Designing a nanobody against a DNA repair methyltransferase

Our target is the methylated-DNA--[protein]-cysteine S-methyltransferase from Actinomycetota: MRVTRHAYEVDGWGVGELWIGDGRVVVAHDPPSAAASIPATAPRPETAPKGTPGAPTETLAMKSRREENGLVPELVQRLHRYFAGEPVSFADVPLDEEWGSPFRAALAGALRSVPWGQTVSYGELSARAGRQRAARAAGTFCAENRFSLFLPCHRVVSAGGIGGYGELGTEYKRRLLALEGTTL

Our starting binder is a nanobody: QVQLVESGGRLVQTGGSLRLSCAASGDTSSITRSGWFRQAPGKEREFVAAIMSRSTKTYYADSVAGRFTISRDNAKNTVALQMNSLKPEDTAIYYCAAKVRLSDGGGFTYWGQGTQVTVSS

The two are predicted to dock like this:
């Protein structure tokens, strides 16, 4: 699959990146973050040069600009609306999916159906995917998610708390949930 | 922690072939995806190729599609880039990268130190 990378900026959140395959499917989405936007050419992290953290990259910085019609301009527009607090849906976004089992495909379908402003537990997600008592498998599935926001794993929480959220961590997840009007 | 070491960069002629290798060590079971990036003098680092840890799917930049092949050997914890039909425009430092999932739910991207590829006309 041929891939292009498209950076975008959101004031107050940082720089995100879309990986687009064959001009028609999302291969990956890294949501806006100050740290995740810097390409590292430095040595290992313990020896990396100390510089200005979170410097923005040259990007499709589309906070309020119109772009030509197409998948990337339309997605960036929706992402800006989402980070402005609008209840947008990403359920129609074409994803480069390969789940490897019927259960994992069912988890993806169930997760994609969790609406803006709602949450489910890992146990409820697994039950919706056809397996009672598979909360750990649902958690592993969410931890492997490369389609942040489009596959809304931030809306899946544990029975006792918020749960994890990949490289961005639990405070980023709280911020997304708060943006959606959910407090945990 | 993950350490990445690239090898195989050298001088080759236009139309030649070269194979780069990236050896991963440390907590390699946490790697979710691996790839190659390159940086020519005075240019931004650009994506070259990627492979997912749970998939045989491979991803390429337009500039290298059909000429380069990424592969993974899980038994040796290595990722390779086979480069065919090399052009002077492929001259760059090539970096191996691996994205890992940390046990606390966070993540991190590790980079190798790079290997120089020079394609002469």
């Amino acid at each position: 699959m041929r891939v292009t990378r498209h950076a975008y900026e959101v004031d107050g959140w940082g720089v995100g990146e879309l990986w687009i395959g064959d001009g028609r499917v999302v291969v990956a989405h890294d949501p806006p973050s100050a740290a995740a936007s810097i390409p590292a050419t430095a040595p290992r992290p313990e020896t990396a040069p100390k510089g200005t953290p979170g410097a923005p990259t040259e990007t499709l910085a589309m906070k309020s600009r119109r772009e030509e019609n197409g998948l990337v301009p339309e997605l960036v527009q929706r992402l800006h609306r989402y980070f402005a607090g609008e209840p947008v849906s990403f359920a129609d976004v074409p994803l480069d999916e390969e789940w490897g089992s019927p259960f994992r495909a069912a988890l993806a379908g169930a997760l994609r159906s969790v609406p803006w402003g709602q949450t489910v537990s890992y146990g409820e997600l697994s039950a919706r995917a056809g397996r009672q008592r598979a909360a750990r498998a649902a958690g592993t599935f969410c931890a492997e998610n490369r389609f942040s926001l489009f596959l809304p794993c931030h809306r899946v929480v544990s029975a006792g708390g918020i749960g994890g959220y990949g490289e961005l961590g639990t405070e980023y997840k709280r911020r997304l949930l708060a943006l959606e009007g959910t407090t945990l | 922690q993950v350490q990445l070491v690239e090898s195989g960069g050298r001088l080759v002629q236009t139309g030649g072939s070269l194979r780069l290798s990236c050896a991963a060590s440390g907590d390699t079971s946490s790697i979710t995806r691996s790839g190659w990036f390159r940086q020519a003098p005075g240019k931004e680092r650009e994506f070259v190729a990627a492979i997912m840890s749970r998939s045989t799917k491979t991803y390429y930049a337009d500039s290298v599609a059909g000429r380069f092949t990424i592969s993974r050997d899980n038994a040796k914890n290595t990722v390779a880039l086979q480069m065919n039909s090399l052009k002077p425009e492929d001259t760059a430092i090539y970096y191996c990268a691996a994205k890992v999932r940390l046990s606390d739910g966070g993540g991190f991207t590790y980079w190798g130190q790079g290997t120089q590829v020079t394609v002469s006309s």

We number sequentially along each chain, without an antibody numbering scheme. Nobody has measured binding here; every structure and outcome comes from computational prediction.

Now the site. The nanobody's framework and CDR2 meet the target's N-terminal strands, including Met1, Val3 and Trp19, and CDR2 also reaches the target's Asp96 and Glu98. CDR1 pairs with the target's Asp30, while CDR3 lies beside the target's Gly166 and Glu167. Each candidate is compared with the parent sequence, the best design up to that point.

Candidate 1. We begin with M52R+T109Y. In CDR2, Met52 rests against the target's Arg146; in CDR3, Thr109 grazes the target's Glu167. We'd expect this variant to bind more weakly than the parent sequence. Arg52 gains a salt bridge to the target's Glu98 but puts positive charge beside Arg146, and Tyr109 makes only glancing contacts. Repulsion may contribute, as may packing lost elsewhere when the binder shifts.

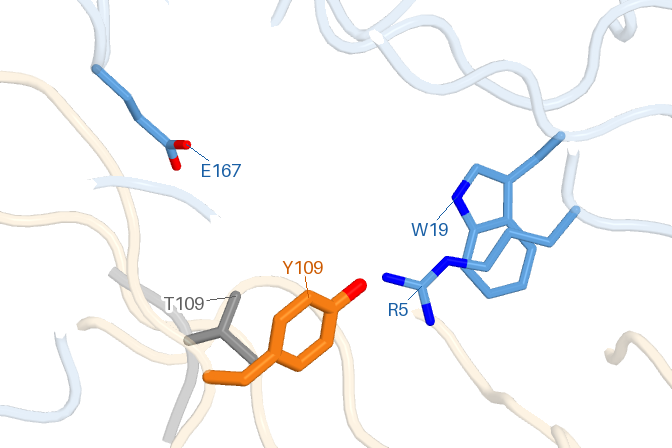
T109Y with target residues Arg5, Trp19 and Glu167; in all close-ups, old side chains are gray, new ones orange and target residues blue. These views use one predicted model apiece and draw its polar contacts as dashes; a bond that most other predictions lack is treated as absent in the text.

Candidate 2. Next is G105F+Y110D, both in CDR3. Gly105 hydrogen-bonds backbone to backbone with the target's Gly166, and Tyr110 has no stable contact. Predicted affinity turns out essentially unchanged, so we keep the parent sequence. Phe105 gives up that bond and brushes the target's Asp30, while Asp110 stays unengaged. The bond seems dispensable here.

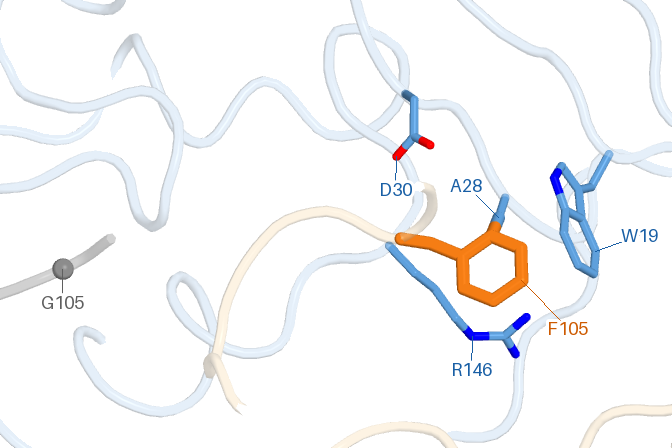
G105F near target residues Trp19, Asp30 and Arg146, with the old binder overlaid on the new pose.

Candidate 3. Consider Y59H+R101Y. In CDR2, Tyr59 packs against the target's Met1, Val3, Val27 and Asp96, also hydrogen-bonding to Asp96. In CDR3, Arg101 touches the target's Ala143. Against the parent sequence, this pair likely loses on binding by a wide margin. Yet His59 keeps most of tyrosine's contacts, and Tyr101 packs on the target's Ala143 and Glu144. The contacts don't explain so large a drop.

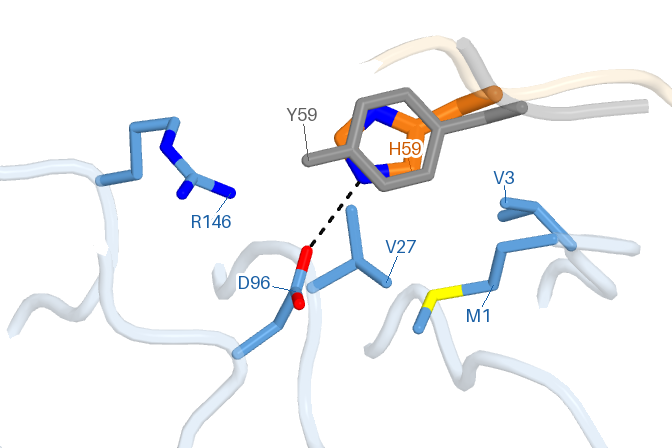
Y59H with target residues Met1, Val3, Val27 and Asp96.

Candidate 4. Now we take K57L+G107R. Lys57, in CDR2, forms a salt bridge with the target's Asp96 and leans on its Glu98. Gly107, in CDR3, skims the target's Gly166 and Glu167. We'd expect much weaker binding, and no reliable complex emerges. Leucine cannot pair with an acid, a plausible cost, though we can't separate the substitutions.

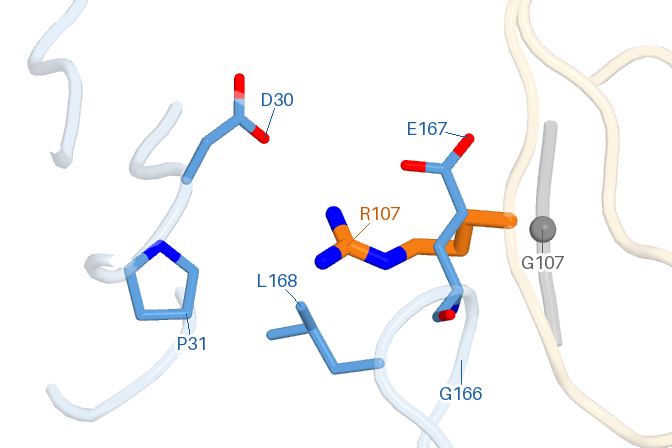
G107R overlaid on the earlier design's pose, near target residues Asp30, Gly166 and Glu167.

Candidate 5. In R33K+T109F, we replace CDR1's Arg33, which salt-bridges the target's Asp30, and Thr109, lightly touching the target's Glu167. Computed affinity comes out far lower. Lys33 loses the bridge and only grazes the target's Ala28; Phe109 finds no steady partner. Charge alone may not suffice at 33, where arginine offers more reach and hydrogen-bonding options.

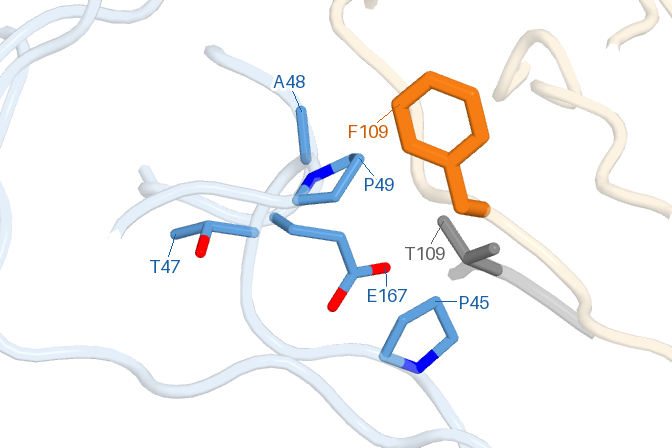
T109F with target residues Pro45, Pro49 and Glu167.

Candidate 6. Y59T+G105L changes the tyrosine lying across the target's Met1, Val3 and Val27, and the glycine bonded to the target's Gly166. This candidate likely loses heavily to the parent sequence, and its placement is uncertain. Since position 105 accepted phenylalanine, we suspect threonine is too short to replace Tyr59.

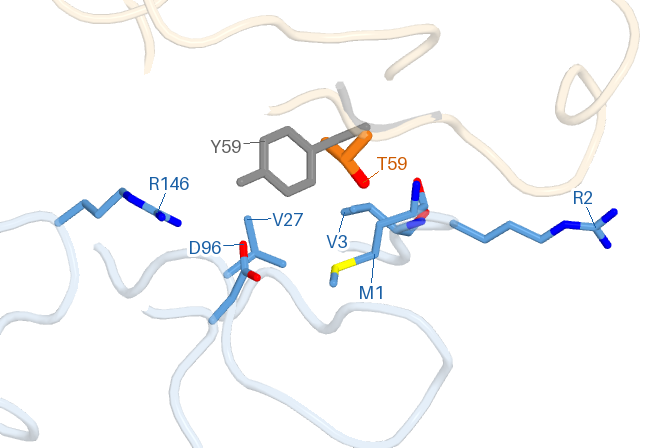
Y59T overlaid on the earlier design's pose, with target residues Met1, Val3, Val27 and Asp96.

Candidate 7. Next, A50I+G106R. Ala50, in CDR2, just reaches the target's Trp19, and Gly106, in CDR3, shares a backbone hydrogen bond with the target's Gly166. We'd expect binding far below the parent sequence's. Without a trustworthy structure, we can only guess that isoleucine crowds the tryptophan or arginine disturbs the loop.

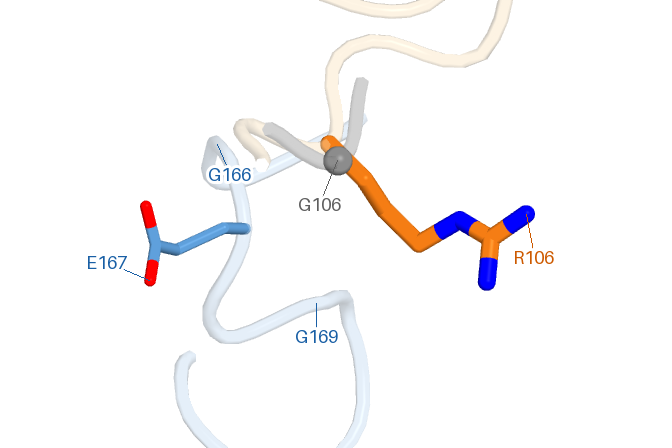
G106R with target residues Gly166, Glu167 and Gly169.

Candidate 8. G106L+G107R replaces neighboring glycines, the first bonded to the target's Gly166, the second skimming its Gly166 and Glu167. Predicted affinity turns out higher, and this becomes the parent sequence. Leu106 has no stable contact, and Arg107 merely brushes the target's Asp30. The binder shifts, however, bringing its Arg33 against the target's Trp19, so the benefit may be indirect. Arg107 can evidently be accommodated, which casts more suspicion on K57L in candidate 4.

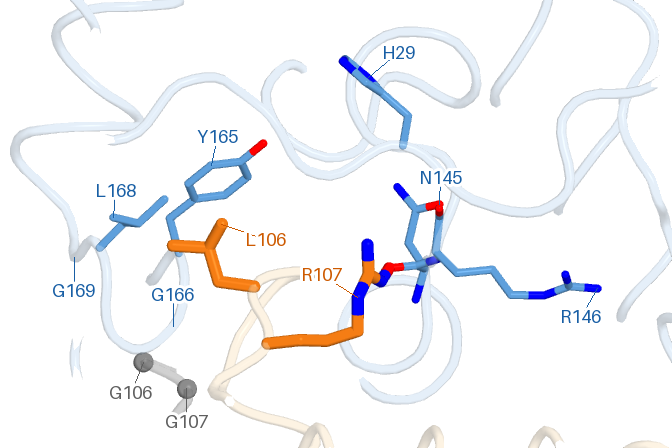
G106L+G107R with target residues His29, Arg146, Tyr165 and Gly166.

Candidate 9. We turn to Y59V+S103L. Tyr59 still covers the target's Met1, Val3 and Val27, while CDR3's Ser103 hydrogen-bonds to the backbone of the target's Gly166. This pair likely loses badly on binding, with no dependable docking. Both substitutions remove a hydrogen-bonding hydroxyl, and either could be responsible.

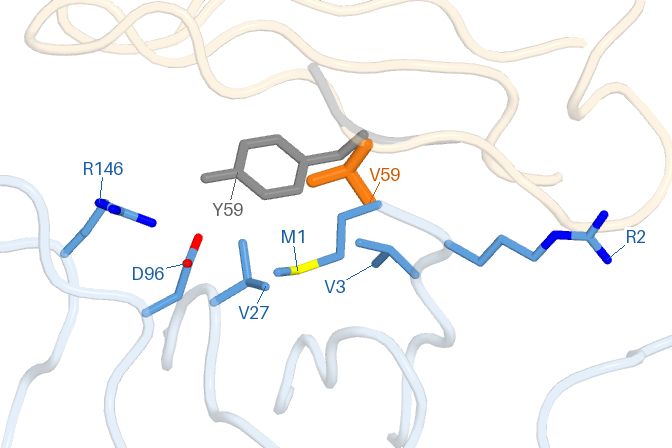
Y59V overlaid on the earlier design's pose, with target residues Met1, Val3, Val27 and Asp96.

Candidate 10. Y59S+L102Y alters that same tyrosine and CDR3's Leu102, which sits against the target's Gly166 and Glu167. We'd expect much weaker binding than the parent sequence's, and the pose is unresolved. Serine keeps a hydroxyl but probably cannot reach the target's Asp96 or cover the nonpolar patch; Tyr102 may also contribute.

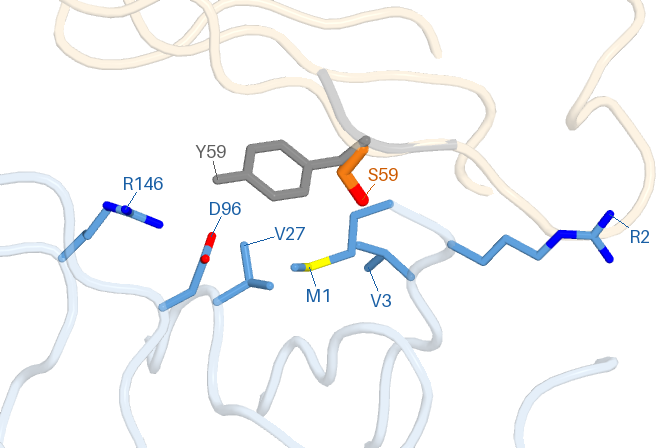
Y59S overlaid on the earlier design's pose, with target residues Val3, Val27 and Asp96.

Candidate 11. Now A50D+R101D. In this parent sequence, Ala50 packs against the target's Trp19, and Arg101 touches the target's Ala143 and salt-bridges its Glu144. Modelled affinity falls sharply. Asp50 loses the tryptophan, and Asp101 moves to the target's Glu167, bonding to its backbone but facing a like charge. Acids seem poorly suited to these surroundings.

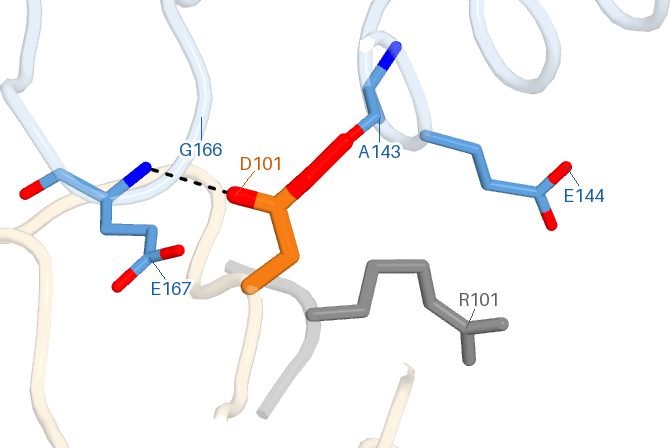
R101D with target residues Ala143, Glu144 and Glu167, the old binder overlaid on the new pose.

Candidate 12. In T58K+S103N, CDR2's Thr58 bonds backbone to backbone with the target's Met1, and Ser103 bonds to the target's Gly166. The pair likely wins on binding and becomes the parent sequence. Lys58 preserves the backbone bond, while Asn103 packs against the target's Tyr165 and hydrogen-bonds to its backbone. The binder's Phe37, Thr56 and Leu106 also gain packing. Asparagine's longer polar side chain may help, but neither substitution is tested alone.

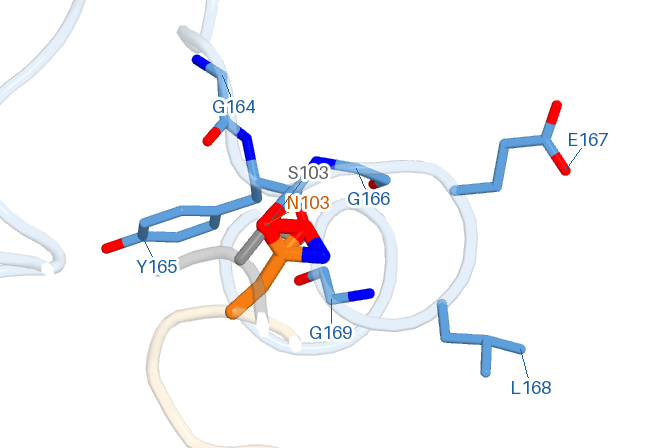
S103N with target residues Gly164, Tyr165 and Gly166, the old binder overlaid on the new pose.

Candidate 13. D104G+L106G changes CDR3's Asp104, which grazes the target's Gly169 and Tyr172, and Leu106, now packed against the target's Leu168, Gly169 and Tyr172. We'd expect stronger binding, so we carry both substitutions forward. Gly104 makes a backbone hydrogen bond with the target's Ser148, while Gly106 touches little. The binder's Arg101 salt-bridges the target's Glu144, and its Arg107 reaches the target's Val15 backbone and Ala36. Glycine's flexibility probably lets the loop settle differently.

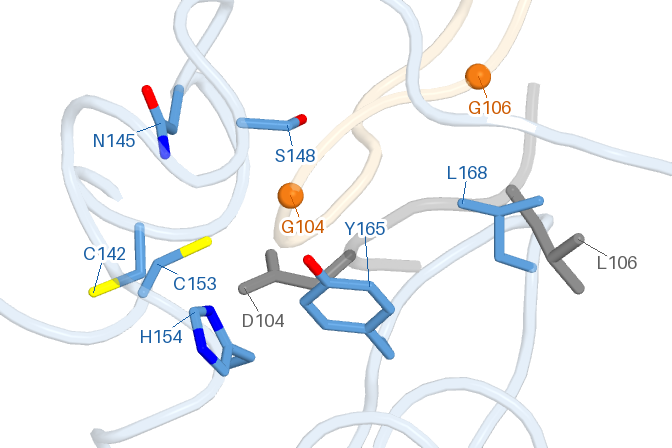
D104G+L106G with target residues Cys142, Ser148, Tyr165 and Leu168.

Candidate 14. Take R54L+Y59W. CDR2's Arg54 salt-bridges the target's Glu144, despite lying near the target's Arg104. Tyr59 packs on the target's Met1, Val3 and Val27 and bonds to its Asp96. Predicted affinity turns out far lower. Leu54 disengages, and Trp59 trades Met1 and Asp96 for the target's Trp19 and Arg146. The added packing apparently cannot repay the lost polar interactions.

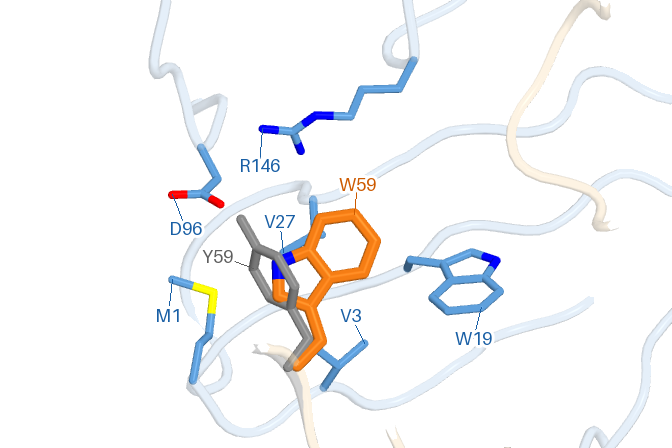
Y59W with target residues Val3, Trp19, Val27 and Arg146, the old binder overlaid on the new pose.

Candidate 15. In S55Q+G104H, CDR2's Ser55 hydrogen-bonds to the target's Glu98, and Gly104's backbone to the target's Ser148. Against the parent sequence, this pair likely loses on binding. Gln55 bonds to the target's Arg146 and Glu98 backbone, while His104 packs on the target's Tyr165 but gives up Ser148. Glycine may suit this stretch better, despite the new contacts.

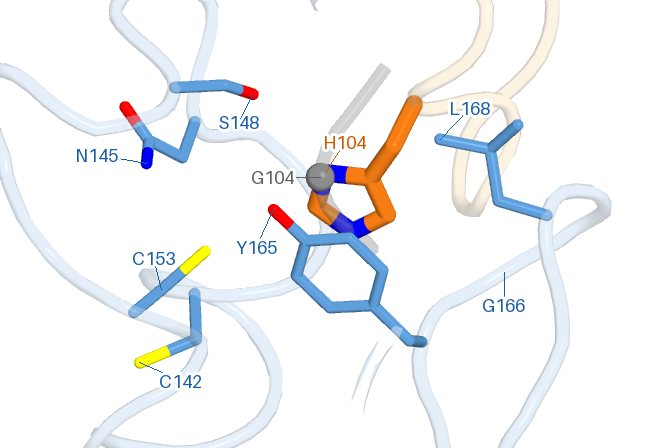
G104H with target residues Ser148, Tyr165 and Leu168, the old binder overlaid on the new pose.

Our best design is therefore candidate 13, with a confidently modelled interface and far stronger predicted binding than the start. It carries T58K+S103N+D104G+G107R, with position 106 back to glycine: QVQLVESGGRLVQTGGSLRLSCAASGDTSSITRSGWFRQAPGKEREFVAAIMSRSTKKYYADSVAGRFTISRDNAKNTVALQMNSLKPEDTAIYYCAAKVRLNGGGRFTYWGQGTQVTVSS

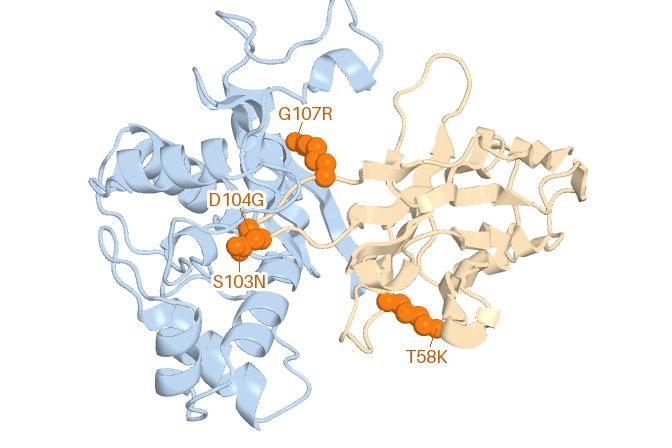
The final complex, with the target pale blue, the binder pale orange and side chains that differ from the start as orange spheres.

So what does this target want? Substitutions always came in pairs, so individual assignments remain inferences. On the target's strands, the predictions favor nonpolar packing: the binder's Phe47, small Ala50, Met52 and Phe108 around Trp19, with backbone bonds from positions 58 and 60 to the N-terminus. They favor tyrosine at 59, whose ring covers the target's Met1, Val3 and Val27 while its hydroxyl reaches Asp96.

For the target's acids, they favor basic partners: Arg33 for Asp30, Lys57 for Asp96, Arg54 and Arg101 for Glu144, and Arg107 for Glu17. In CDR3, they favor polar Asn103 against the target's Tyr122, Gly164 and Tyr165, followed by glycines whose backbone can approach its Ser148. They disfavor replacing Tyr59, giving up those salt bridges, putting acids at 50 and 101, and adding bulk at 104.